User: A histidine sits on a helix in this site on a bacterial molybdenum cofactor carrier. How does the starting nanobody meet it and the surrounding surface?

Target: MRCKKPATPSGSAPRPAPRCPTPRNLLPRSDVSLETIVSGGQTGVDRAALDVALALGLEAGGFCPRGRRAEDGRIPARYPLRETAARAYAERTRRNVHAADATIVLTQQAPTNGTALTLRTARAAGVPFRHVCLPATEDAVTATRRWLVQEEVRTLNVAGPRASEEPGVYDAAQAFLERVLKESGC

Starting nanobody: EVQLVESGGGVVQPGGSLRLSCAASGFTLSSNKNYWYRQAAGIERELIASINSSGYTKYVDSVKGRFTISRDNSENTMYLQMNSLRAEDTGLYYCASRIRGPGRFGPRYLYWGQGTLVTVSS

Predicted structure:
Amino acid sequence: MRCKKPATPSGSAPRPAPRCPTPRNLLPRSDVSLETIVSGGQTGVDRAALDVALALGLEAGGFCPRGRRAEDGRIPARYPLRETAARAYAERTRRNVHAADATIVLTQQAPTNGTALTLRTARAAGVPFRHVCLPATEDAVTATRRWLVQEEVRTLNVAGPRASEEPGVYDAAQAFLERVLKESGC
Amino acid sequence: EVQLVESGGGVVQPGGSLRLSCAASGFTLSSNKNYWYRQAAGIERELIASINSSGYTKYVDSVKGRFTISRDNSENTMYLQMNSLRAEDTGLYYCASRIRGPGRFGPRYLYWGQGTLVTVSS
């Protein structure tokens, strides 16, 4: 798919104008009907997902451990999470898989610990799931949007490693989710 | 009461065909995600096909091109057409539906049928 070539220099639009699709600067707004993001509230991917949801005006939710536990202490009250009966992370991880229409896992490295549990739980439950390696290619972003439409996802569970397991993963997950969900001018 | 009832299993020679049926009651198939699983002896139950509320279908590689999932909304029944059957397709076949509990965060659990046996033998 080609964009119109930008006119030469005077007042030329910045990149990525040549990569902007036509015939109408093809914005994927109507293709994604996501209403709610859920996560466990942990640092890293979980927290990035909730922050993106709140910033975009989506509903945020999900389950967290009793005591609102995370590696950085008590999960802030602004995140509208419901506590499970257990202090262990595993129960809330399983509950979040079951509370959503689909699960996406975001990692920079191979899944371990709670992230691996999320994948096993989704597979066993027959929940549509997708694993994305970060930083994501443009093709992976496009494929994720298409997946959200095809699976009719209104509530998405987002999982991945905590910040201590993968430094920089919060920023990488935030950037990916914004690319997938945010309306862009081009 | 949620109920799923499979039928159509039987004995068939390699290369043959069978059509399995899954009749649903107590809920509407077309409003939910629906699945066929199979379980061979000594192996964990595996997902083989799915159909969503919009009719979009997915298959595992081992059955692509041979099996077709479909749904008749007026009969609240889904089907699995199995063609070009092989010995390794032998097993117990289950239908399942992922049904949402009430509310935004109501749990989505799988409900299962009893299974129908398919035997592919030479």
């Amino acid at each position: 798919m080609r964009c119109k070539k930008p006119a030469t220099p005077s007042g030329s639009a910045p990149r990525p104008a040549p990569r902007c699709p036509t015939p109408r600067n093809l914005l994927p707004r109507s293709d994604v009907s996501l209403e709610t993001i859920v996560s466990g509230g942990q640092t890293g991917v979980d927290r990035a997902a909730l922050d993106v949801a709140l910033a975009l005006g989506l509903e945020a939710g999900g389950f967290c451990p009793r005591g609102r536990r995370a590696e950085d202490g008590r999960i802030p009250a602004r995140y509208p999470l419901r506590e499970t009966a257990a202090r262990a992370y595993a129960e809330r991880t399983r509950r979040n898989v079951h509370a959503a229409d689909a699960t996406i896992v975001l990692t920079q490295q191979a899944p371990t610990n709670g992230t691996a549990l999320t994948l096993r739980t989704a597979r066993a439950a027959g929940v549509p799931f997708r694993h994305v390696c970060l930083p994501a290619t443009e093709d992976a972003v496009t494929a994720t949007r298409r997946w959200l439409v095809q699976e009719e996802v209104r509530t998405l569970n987002v999982a991945g490693p905590r910040a201590s397991e993968e430094p920089g993963v919060y920023d990488a997950a935030q950037a990916f989710l914004e690319r997938v969900l945010k309306e862009s001018g081009c | 009461e949620v109920q799923l009832v499979e039928s159509g299993g039987g004995v068939v020679q390699p290369g043959g065909s069978l059509r399995l049926s899954c009749a649903a009651s107590g809920f509407t198939l077309s409003s939910n995600k629906n699945y066929w699983y199979r379980q061979a002896a000594g192996i964990e139950r595996e997902l083989i096909a799915s159909i969503n509320s919009s009719g979009y279908t997915k298959y595992v590689d081992s059955v692509k091109g041979r099996f077709t999932i479909s749904r008749d909304n007026s009969e609240n029944t889904m089907y699995l057409q199995m063609n070009s059957l092989r010995a390794e397709d032998t097993g117990l076949y289950y239908c399942a539906s992922r049904i949402r509990g009430p509310g935004r965060f109501g749990p989505r659990y799988l409900y299962w049928g009893q299974g129908t046996l398919v035997t592919v033998s030479s």

Model: Every structure here, like every gain, loss or tie, is a computational estimate rather than a measurement. Numbering runs sequentially along each chain, without an antibody scheme.

The binder's CDR3 lies against that histidine, target His98, and its neighbours. CDR1 hydrogen-bonds to the target backbone at Asp101, Gly126 and Glu151, while CDR2 meets target Gln150, Glu151 and Glu152. Each step is compared with the parent, the best design so far.

User: Give me a call on G106A: keep, cut, or indifferent?

Model: Cut; predicted binding worsens. Binder Gly106 in CDR3 only grazes target His98 and Ala99, and the alanine variant cannot be placed reliably. This version of the loop may need glycine's flexibility.

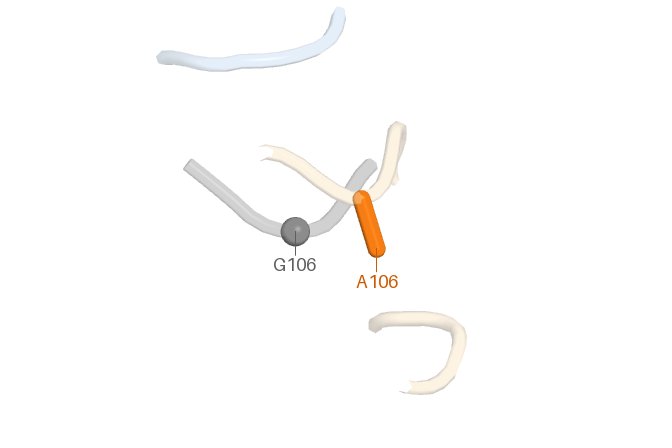
G106A laid onto the parent's pose, with old in gray and new in orange; target residues, blue elsewhere, are too distant to draw. In every panel, a dashed line is a polar contact in that particular model; a bond that most other predictions lack is treated as absent in the text.

User: Is Y35T/R100Q a stronger or weaker binder than the parent?

Model: Neither, it is predicted about on par, so the parent stays. Binder Tyr35's hydrogen bond to the target's Gly126 backbone goes, as does binder Arg100's faint contact with target Asp101. Binder Lys33 also loses its bond to the target's Glu151 backbone. The contacts do not explain the tie.

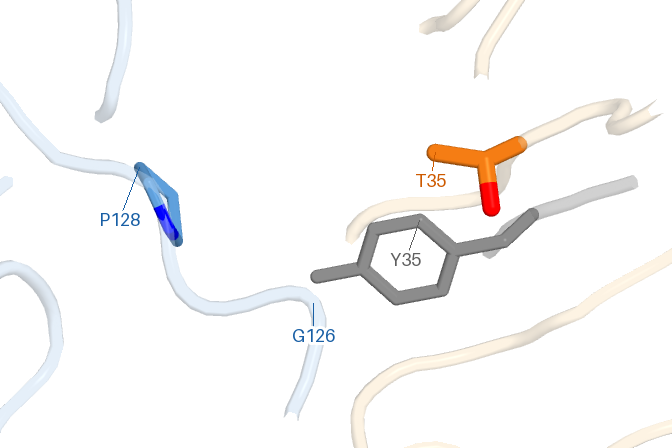
Y35T with target Gly126 and Pro128.

User: Does S53P enhance binding to the target?

Model: Yes, it enhances predicted binding and becomes the parent. Binder Ser53 in CDR2 hydrogen-bonds to target Glu152, which proline merely brushes. Proline may stiffen the loop in a useful shape, outweighing the lost bond.

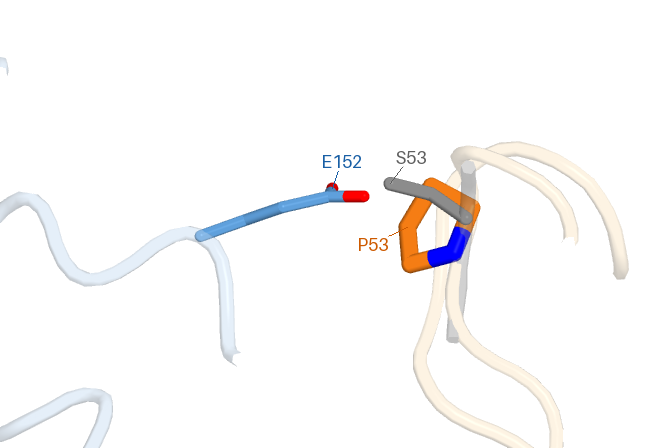
S53P with target Glu152.

User: Does K33R give better affinity than the parent has?

Model: Yes, better computed affinity, and it carries forward. Like lysine, binder Arg33 in CDR1 rests on target Pro128 and holds target Glu151 through a salt bridge and a hydrogen bond to its backbone. Arginine's broad, flat charged group may fit these partners better. Elsewhere, binder Phe105 leaves target Gly61.

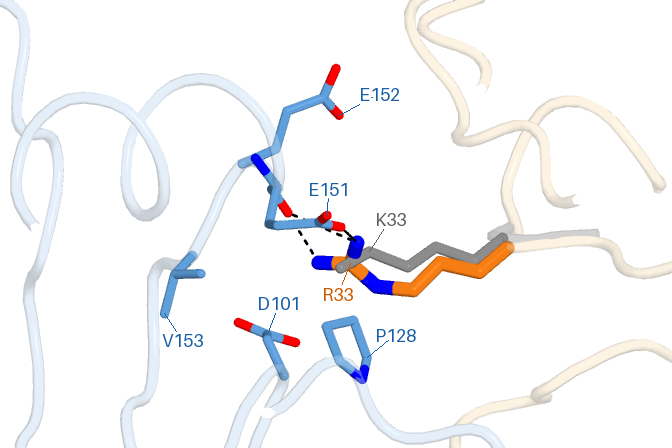
K33R with target Asp101, Pro128, Glu151 and Glu152.

User: What is your call on R33K/L110F: keep, cut, or indifferent?

Model: Cut; modelled binding worsens. Binder Lys33 keeps target Glu151 but loses Pro128, while binder Phe110 covers target Ala125 and Gly126 as leucine does. Binder Tyr35 loses its hydrogen bond. Undoing the arginine gain could suffice to explain this, so the effect of L110F is unclear.

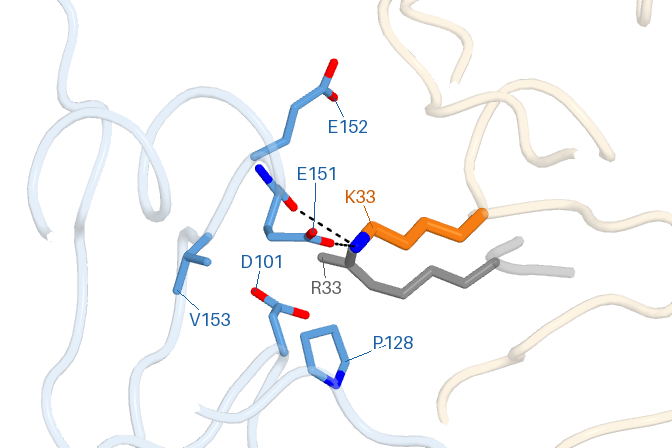
R33K with target Asp101, Pro128, Glu151 and Glu152.

User: Is N52D/R104T stronger or weaker than the parent?

Model: Much weaker, by prediction, with no dependable binding geometry. In the parent, binder Asn52 bonds to the target's Gln150 backbone and binder Arg104 pairs with target Glu59. Both mutations make the binder more negative near target glutamates, so either could be responsible.

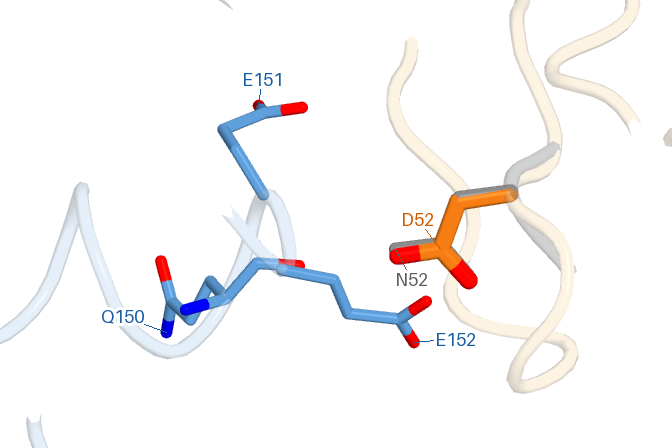
N52D on the parent's pose, with target Gln150, Glu151 and Glu152.

User: Does N52H/P107Y enhance binding?

Model: No, it greatly reduces predicted binding and leaves the pose uncertain. Larger rings replace binder Asn52, bonded to target Gln150, and binder Pro107, which skims target His98. Crowding is plausible at either position.

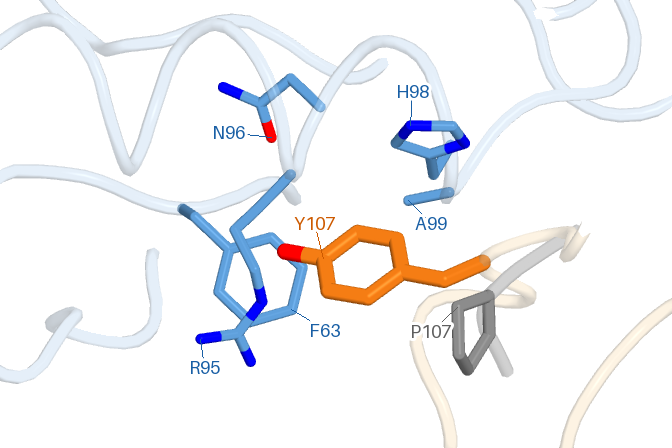
P107Y on the parent's pose, with target Phe63, Arg95 and His98.

User: Does R33Y give better affinity than the parent?

Model: No, far poorer expected affinity, and no convincing placement. Tyrosine cannot reproduce binder Arg33's salt bridge to target Glu151, which suggests the positive charge matters.

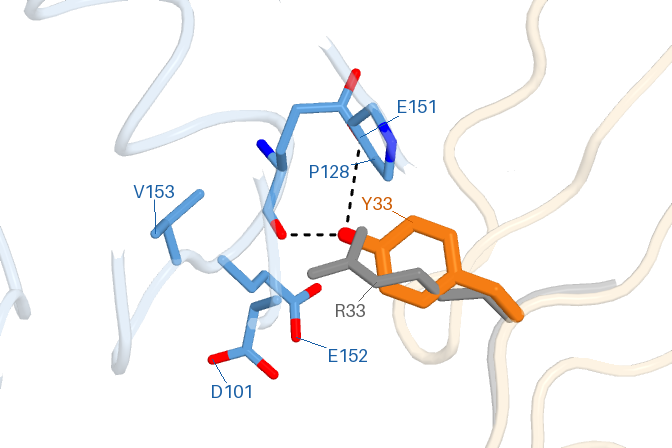
R33Y with target Asp101, Pro128, Glu151 and Glu152.

User: Keep, cut, or indifferent on R98N/F105T?

Model: Cut; predicted binding worsens sharply, and the complex cannot be modelled with confidence. In the parent, binder Arg98 bonds to the target backbone at Val97 and Ala100 and leans on Val127. Binder Phe105 covers target Thr36, Val38 and Ala99. The shorter replacements probably cannot reach, though their effects are not separated.

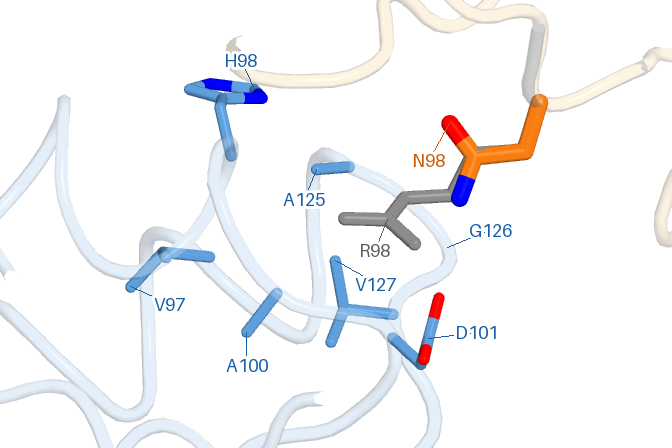
R98N on the parent's pose, with target Val97, His98, Ala100 and Val127.

User: Is P107E/Y109N a stronger or weaker binder than the parent?

Model: Stronger in the predictions, so both mutations carry forward. Where proline hardly engages, binder Glu107 lies against target Phe63, Arg95 and His98 and forms a salt bridge with Arg95. Binder Asn109 gives up most of tyrosine's contact with target His98, while binder Arg98 gains a bond to that histidine's backbone. The new charge pair may drive the gain, but it is not tested alone.

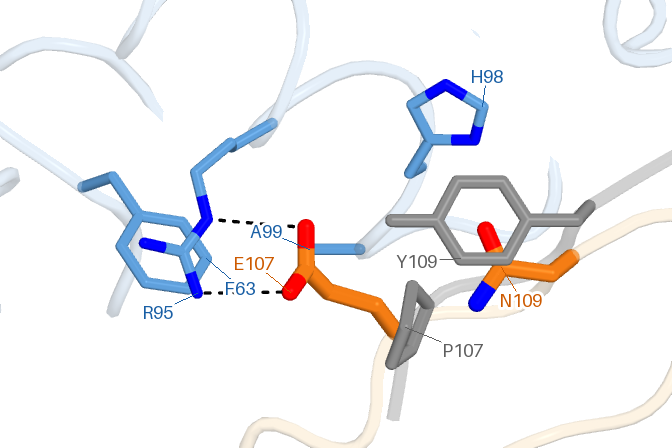
P107E/Y109N with target Phe63, Arg95, His98 and Ala99.

User: Does N52T/R104P enhance binding?

Model: Yes, it greatly enhances computed binding and becomes the parent. Binder position 52 switches its hydrogen bond from the target's Gln150 backbone to Glu152. Binder Pro104 trades arginine's salt bridge with target Glu59 for packing against target Phe63 and Arg82, and binder Phe105 gains those two partners plus target Gly62. CDR3 seems to settle onto a new patch, although neither mutation can take sole credit.

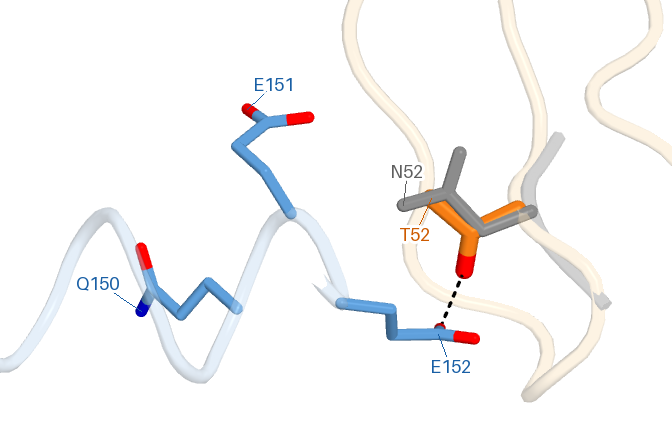
N52T with target Gln150, Glu151 and Glu152.

User: Does G106A/N109Y give better affinity than the parent?

Model: Yes, better predicted affinity, and both are kept. Binder Tyr109 again lies against target His98, and binder Ala106 lightly touches target His98 and Ala99, where glycine has no lasting contact. Binder Pro104 loses its packing. G106A alone is unfavorable in the starting design, so either tyrosine outweighs its cost or the altered loop now accepts it.

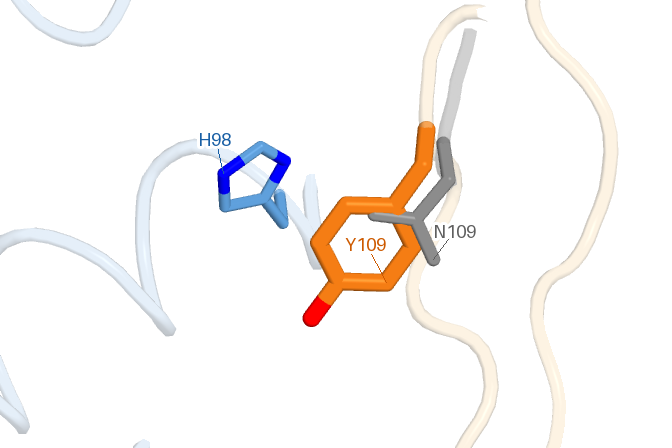
N109Y with target His98.

User: Give me a call on Y109I: keep, cut, or indifferent?

Model: Cut; modelled binding worsens greatly. Binder Ile109 fails to hold target His98, binder Arg108 loses a hydrogen bond to it while gaining contact with target Ala99, and binder Phe105 leaves target Phe63. A flat ring probably suits the histidine better than a branched side chain.

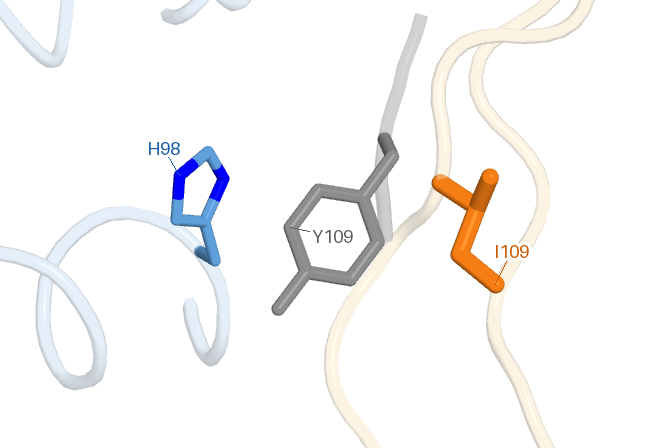
Y109I with target His98.

User: Is R33P stronger or weaker than the parent?

Model: Much weaker, as computed. Proline loses all of binder Arg33's contacts with target Pro128 and Glu151, presumably for lack of reach and charge. Binder Arg98 also loses its bonds to target Val97 and His98, suggesting the disruption spreads.

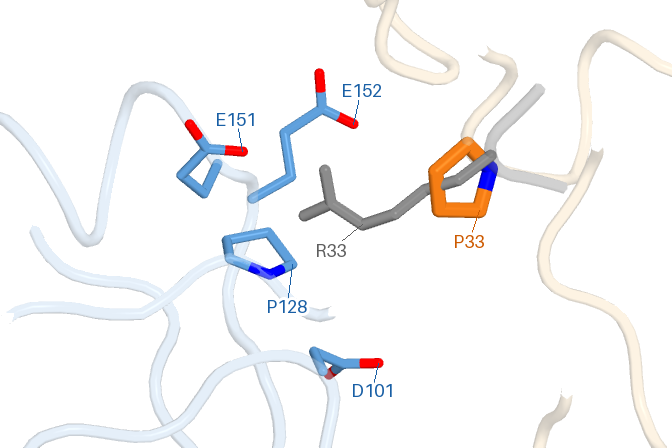
R33P with target Asp101, Pro128, Glu151 and Glu152.

User: Does R108H enhance binding?

Model: No, predicted binding is essentially unaltered, and the parent stays. Binder position 108 hydrogen-bonds to target His98 through its main chain both before and after, which likely explains the tolerance.

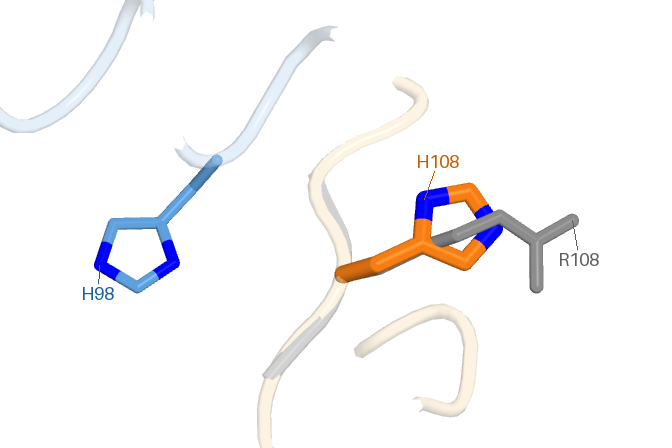
R108H with target His98.

User: Does Y35K/R108H give better affinity than the parent?

Model: No, poorer expected affinity. R108H alone is neutral and again keeps its bonds, which points to Y35K. Binder Lys35 retains tyrosine's contacts with target Gly126, but binder Arg33 leaves target Pro128 and gains a bond to the target's Glu152 backbone. The added positive charge may displace that arginine.

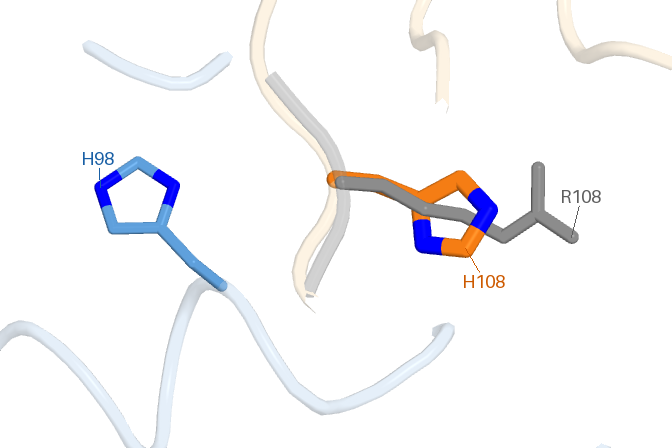
R108H, from the double mutant, with target His98.

User: Keep, cut, or indifferent on P53H/A106Y?

Model: Cut; predicted binding worsens. Binder position 53 still only brushes target Glu152, and binder position 106 still skims target His98 and Ala99. The contacts leave this loss unexplained.

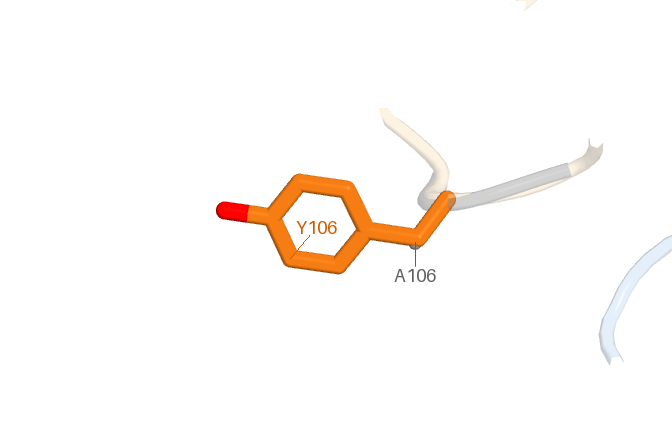
A106Y, with no target residue near enough to draw.

User: Is R108H/Y109K stronger or weaker than the parent?

Model: Much weaker, by prediction. Binder His108 still bonds to target His98, but binder Lys109 makes no stable contact. Since R108H alone is neutral, losing tyrosine's packing against the target histidine is the likely cause.

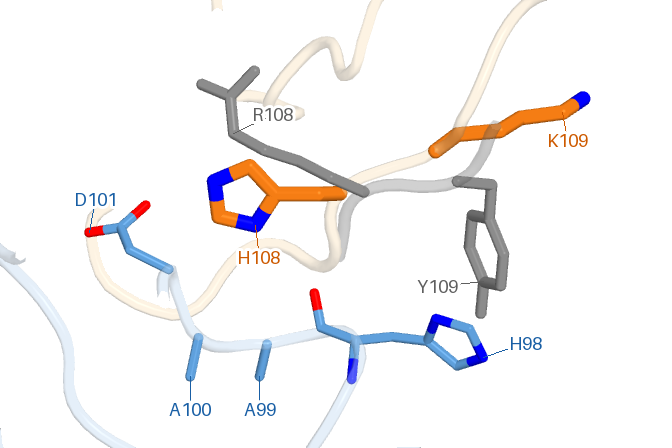
R108H/Y109K with target His98, Ala99, Ala100 and Asp101.

User: Which design comes out best overall?

Model: The one carrying K33R/N52T/S53P/R104P/G106A/P107E. It has a confidently modelled interface and is predicted to bind far better than the start.

Final nanobody: EVQLVESGGGVVQPGGSLRLSCAASGFTLSSNRNYWYRQAAGIERELIASITPSGYTKYVDSVKGRFTISRDNSENTMYLQMNSLRAEDTGLYYCASRIRGPGPFAERYLYWGQGTLVTVSS

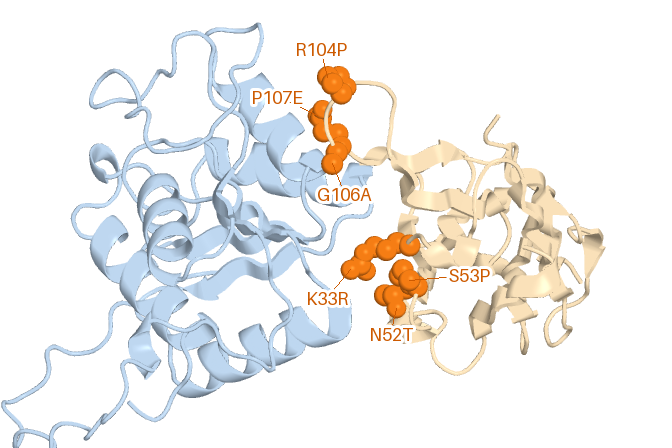
The final complex, with the target pale blue, the binder pale orange and side chains that differ from the start as orange spheres.

User: What does this target want from a binder?

Model: The predictions favor a long, positive side chain at binder position 33, arginine over lysine, against target Pro128 and Glu151. They also favor an aromatic ring at binder position 109 against target His98.

On evidence from paired mutations, they favor binder Glu107 opposite target Arg95, binder Arg98 reaching the target backbone, and a small hydrogen-bonding binder Thr52 beside target Glu152. The same holds for binder Pro104 and Phe105, with the ring on target Phe63 and Arg82. Binder Pro53 helps despite little contact, and binder position 108, which bonds through its main chain, accepts arginine or histidine.

In the binder, the predictions disfavor tyrosine or proline at 33, isoleucine or lysine at 109, and probably lysine at 35. Aspartate and histidine at 52 are suspect too, though each appears only alongside another mutation.